Reading side-chain replacements in a minibinder for an Actinomycetota ATP-binding protein

The target, an ATP-binding protein from Actinomycetota or possibly one domain of it: MIDTMQSADVTNAERFERVGVTADAQAASHTRDEFAAWLRECFDLDAIRSSDVVLAINEALANCAEFAYREQSDTGTMDIVAWHDAVASSITVLISDQGSWRTPAVPSARTRGRGIPLIEALSDRASIEASDHGTRVTMEWTNVAPATLP

The starting minibinder, 67 residues long: SNEEKLREKRKKVMKIILEAVLEEEGFDESKYEEIVEEFKRKARGMIPALIAMKGSDIMKEILKKLQ

The target's site is mostly helical, with nonpolar I48, L55, P117, L118, A121 and L122 alongside polar S51, D52, R114 and the loop residue N143. From the binder's first helix, L6 meets target I48, K9 forms a salt bridge with D52, V13 lies against L118, and I16 against P117 and L118. Binder I47, in a loop, also meets I48. From the third helix, A49 touches target S51 and L55, A52 touches L118, and M53 touches L55.

All structures and binding effects here come from prediction, not from experiment. Each mutant is compared with the parent, the best design up to that point.

Q: What does A20→G do in the binder's first helix?

A: The prediction is essentially unchanged, and the parent stays. A20 has no consistent target contact, and glycine only grazes target R114, so the missing methyl group seems to cost little here.

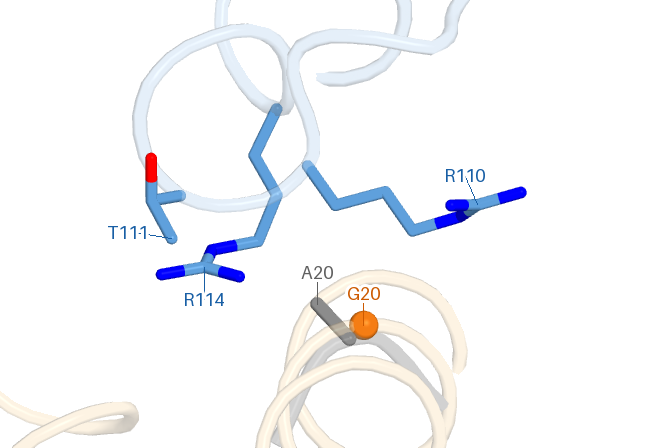
A20→G near target R110, T111 and R114, with the old side chain gray, the new one orange and target residues blue. Dashes in these pictures mark polar contacts in a single prediction; some don't hold up in repeat predictions, and the text doesn't count them.

Q: How does the binder respond to the charge reversal K9→E?

A: It is predicted to bind far worse. Lysine pairs with target D52, whereas the mutant cannot be placed reliably on the target. Glutamate probably turns an attraction into repulsion between acids.

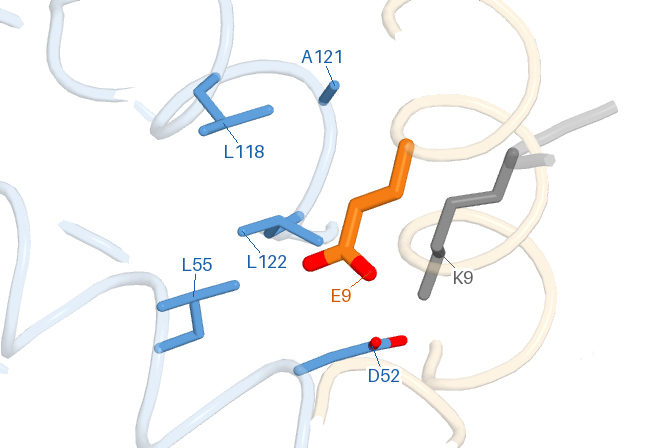
K9→E, laid onto the parent's pose, with target D52, L55 and L122.

Q: What follows from L6→E, near the start of that helix?

A: The modelled interface deteriorates sharply. Leucine rests against target I48, and with glutamate the binding arrangement becomes uncertain. A carboxylate prefers water and is likely a poor partner for that hydrocarbon side chain.

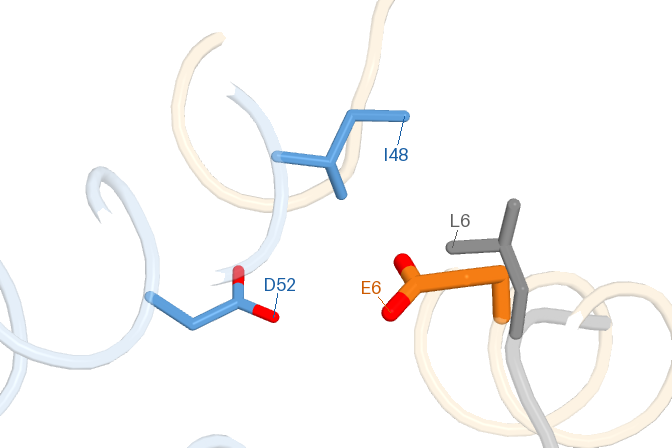
L6→E beside target I48 and D52.

Q: How does K9→R, which keeps the positive charge, compare?

A: It comes out behind in the prediction, though by less than glutamate. Lysine's salt bridge to target D52 gives way to an uncertain placement of the binder. Charge alone appears insufficient, perhaps because arginine's broad, flat tip fits less well.

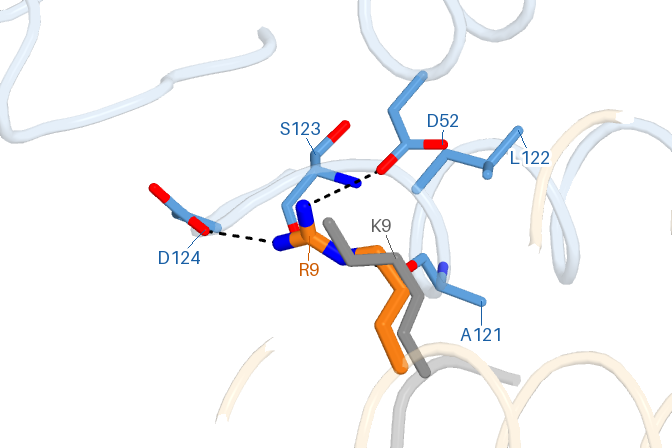
K9→R with target D52, A121 and L122.

Q: What happens with A52→T in the binder's third helix?

A: Predicted affinity decreases greatly. Alanine sits against target L118, while the threonine mutant finds no dependable binding position. Threonine is larger, branched and partly polar, so it may crowd a snug nonpolar contact.

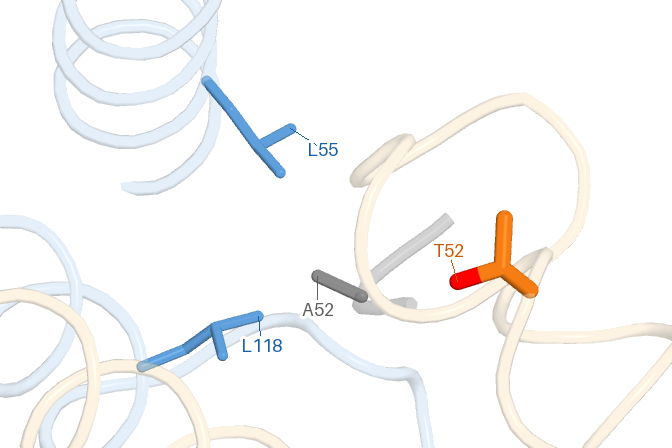
A52→T, overlaid on the parent's pose, with target L55 and L118.

Q: What is the effect of I47→P in the binder's loop?

A: The modelled interface improves, and this mutant becomes the parent. Both residues lie against target I48, so the contacts alone do not explain the gain. Proline's ring may stiffen the loop while still offering a nonpolar surface.

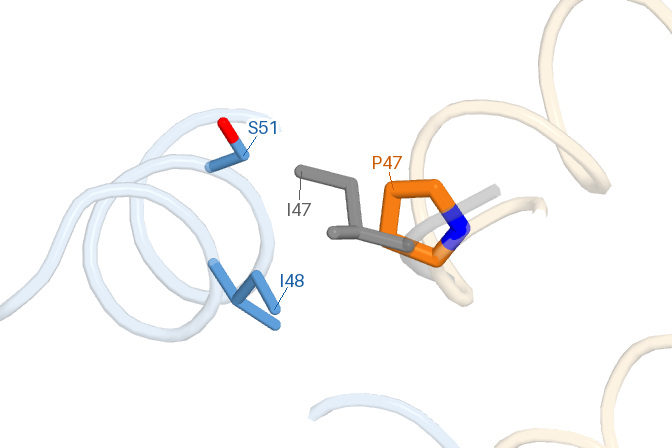
I47→P next to target I48 and S51.

Q: How does P47→K fare at the same position?

A: It falls far behind in the prediction, so proline stays. Where proline nestles against target I48, lysine leaves the complex poorly defined. Both isoleucine and proline are nonpolar, which suggests that a long, charged side chain is unsuited to this spot.

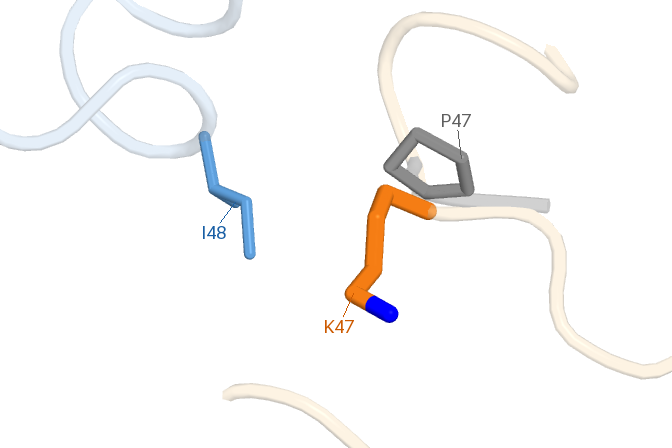
P47→K facing target I48.

Q: What does the bulky replacement A20→W do in the first helix?

A: Predicted affinity holds about level, and alanine is kept. In this parent A20 lies against target R114, and tryptophan does likewise. There seems to be room for a large ring, but no reward for it.

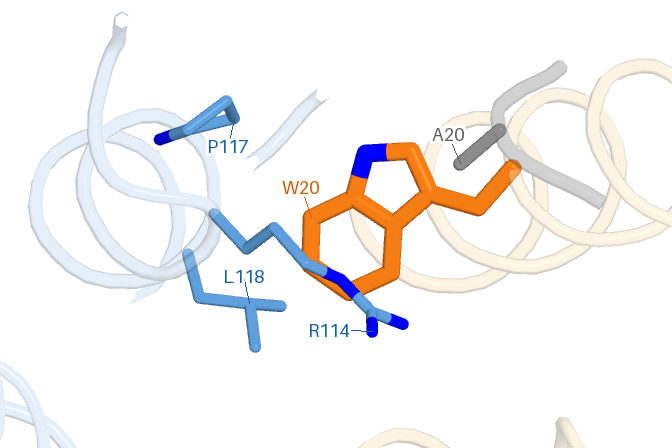
A20→W with target R114, P117 and L118.

Q: What comes of S56→D in the third helix?

A: The mutant is predicted to bind better and takes over as parent. Serine only brushes target A109, whereas aspartate forms a salt bridge with target R114. The gain likely comes from giving that arginine a negative partner.

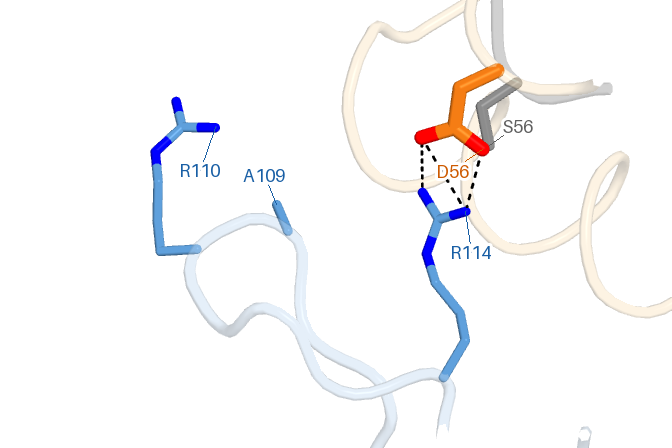
S56→D among target A109, R110 and R114.

Q: With D56 in place, what does A20→Q do?

A: Predicted affinity decreases. Alanine touches target R114, but glutamine holds no lasting contact. Since glycine and tryptophan were tolerated in earlier parents, neither size nor the lost contact fully explains this. A flexible polar amide may be awkward beside the newly paired arginine.

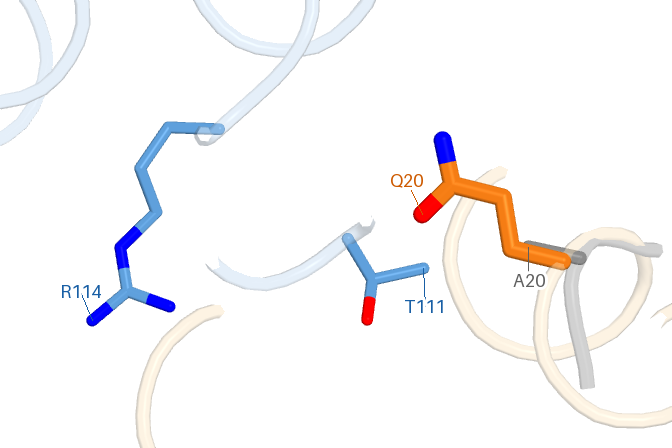
A20→Q near target T111 and R114.

Q: What is the result of shortening a first-helix side chain with L6→A?

A: The design is predicted to bind worse. Leucine reaches target I48, while alanine has no stable contact. Taken with the glutamate mutant, this suggests that position 6 needs both nonpolar character and length.

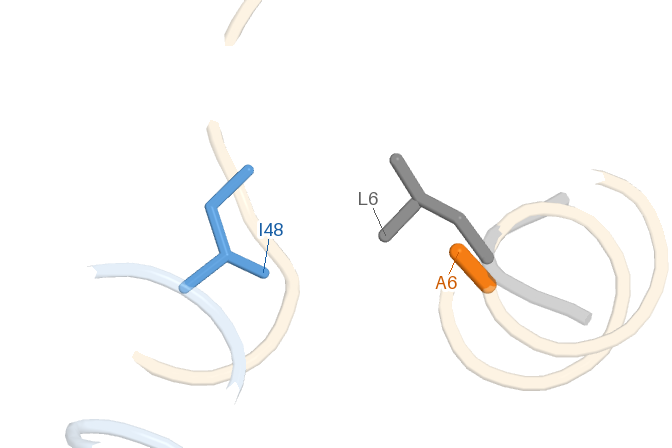
L6→A opposite target I48.

Q: What does L50→E do in the third helix?

A: It comes out ahead in the prediction and is the new parent. Neither residue keeps in touch with the target, so contacts offer no explanation. One possibility is that glutamate suits a water-exposed position better than leucine.

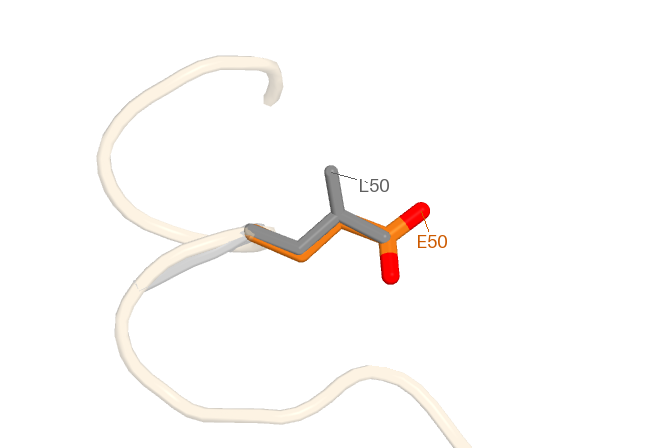
L50→E, with no target residue close enough to be drawn.

Q: How does D56→I change things?

A: The modelled interface deteriorates. Isoleucine settles against target A109 and R110 but gives up the salt bridge to R114. That arginine also loses its contacts with binder I16 and A20 and its salt bridge with binder E24. Aspartate may hold R114 where the first helix can reach it.

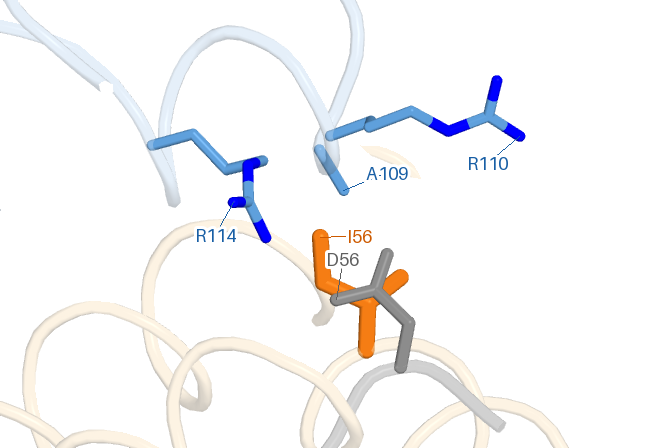
D56→I with target A109, R110 and R114.

Q: What about I17→Q in the first helix?

A: This mutant is predicted to bind much worse. Both side chains merely skim target R114, yet binder E24 loses its salt bridge to that residue. Direct contact explains little, but isoleucine may support the binder's own packing and thereby position E24.

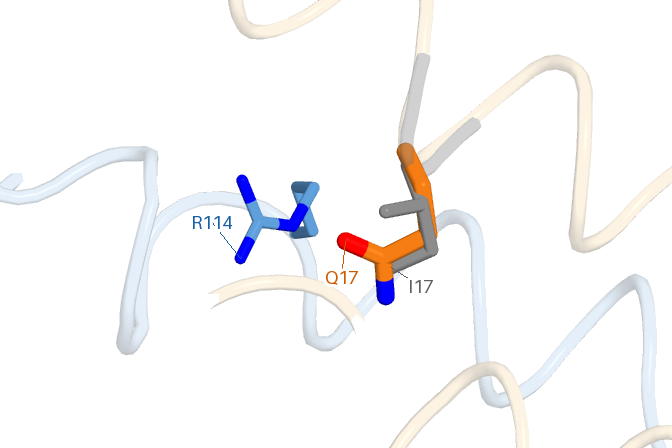
I17→Q near target R114.

Q: What does D56→A do in the third helix?

A: Predicted affinity decreases, and aspartate remains. Alanine makes no persistent target contact, and both the D56 and E24 salt bridges to target R114 disappear. Serine, isoleucine and alanine all trail aspartate, which points to the negative charge as the useful feature.

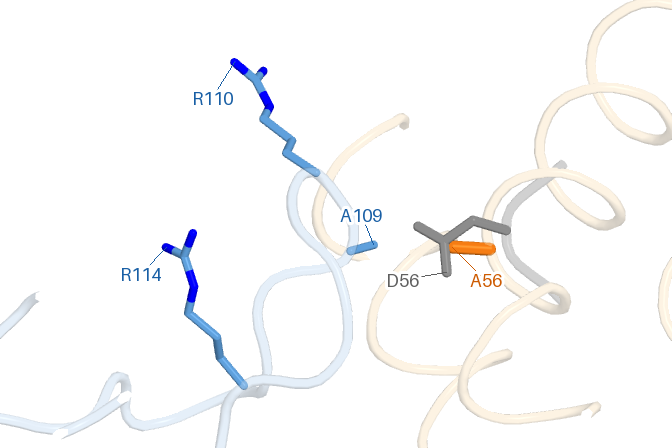
D56→A beside target A109, R110 and R114.

Q: How does K60→R, farther along the third helix, compare?

A: The prediction hardly moves, so the parent is retained. Lysine has no regular target contact, while arginine brings its positive charge near target R114. Any repulsion appears to be minor.

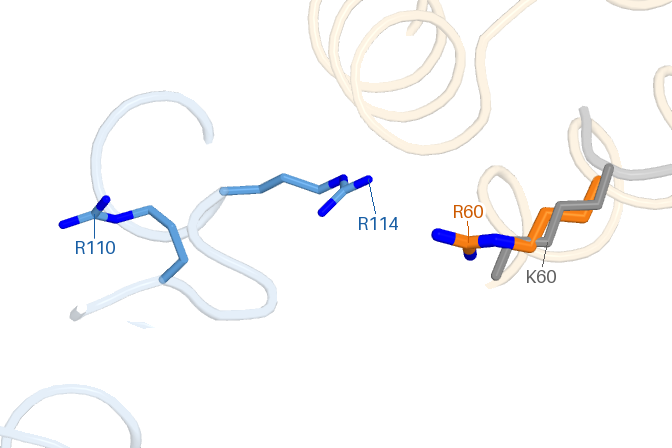
K60→R near target R110 and R114.

The best design overall carries I47→P, L50→E and S56→D. It is predicted to bind far better than the start, with a confidently modelled interface.

Its sequence: SNEEKLREKRKKVMKIILEAVLEEEGFDESKYEEIVEEFKRKARGMPPAEIAMKGDDIMKEILKKLQ

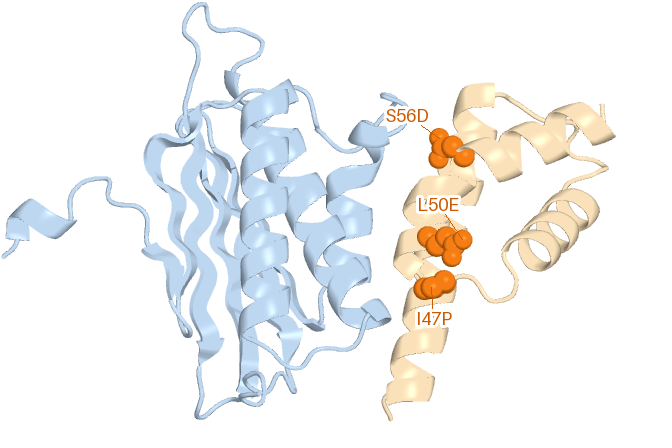
The final complex, with the target pale blue, the binder pale orange and side chains that differ from the start as orange spheres.

The predictions favor nonpolar cover for target I48, supplied by leucine at binder position 6 and proline at 47. Target D52 is best served by lysine at 9, which also lies against L122 in the final model. Around target P117 and L118, the binder presents V13, I16 and a small alanine at 52, while A49 meets S51 and L55. Of these, only position 52 was varied.

At target R114, the predictions favor acidic partners, with aspartate at binder position 56 and E24 joining in, and I16 and A20 alongside. Isoleucine at 17 and glutamate at 50 are also preferred despite little or no direct contact. The changes to avoid are charged residues at 6 or 47, a shortened side chain at 6, glutamate or arginine at 9, threonine at 52, glutamine at 17 or 20, and loss of the acid at 56.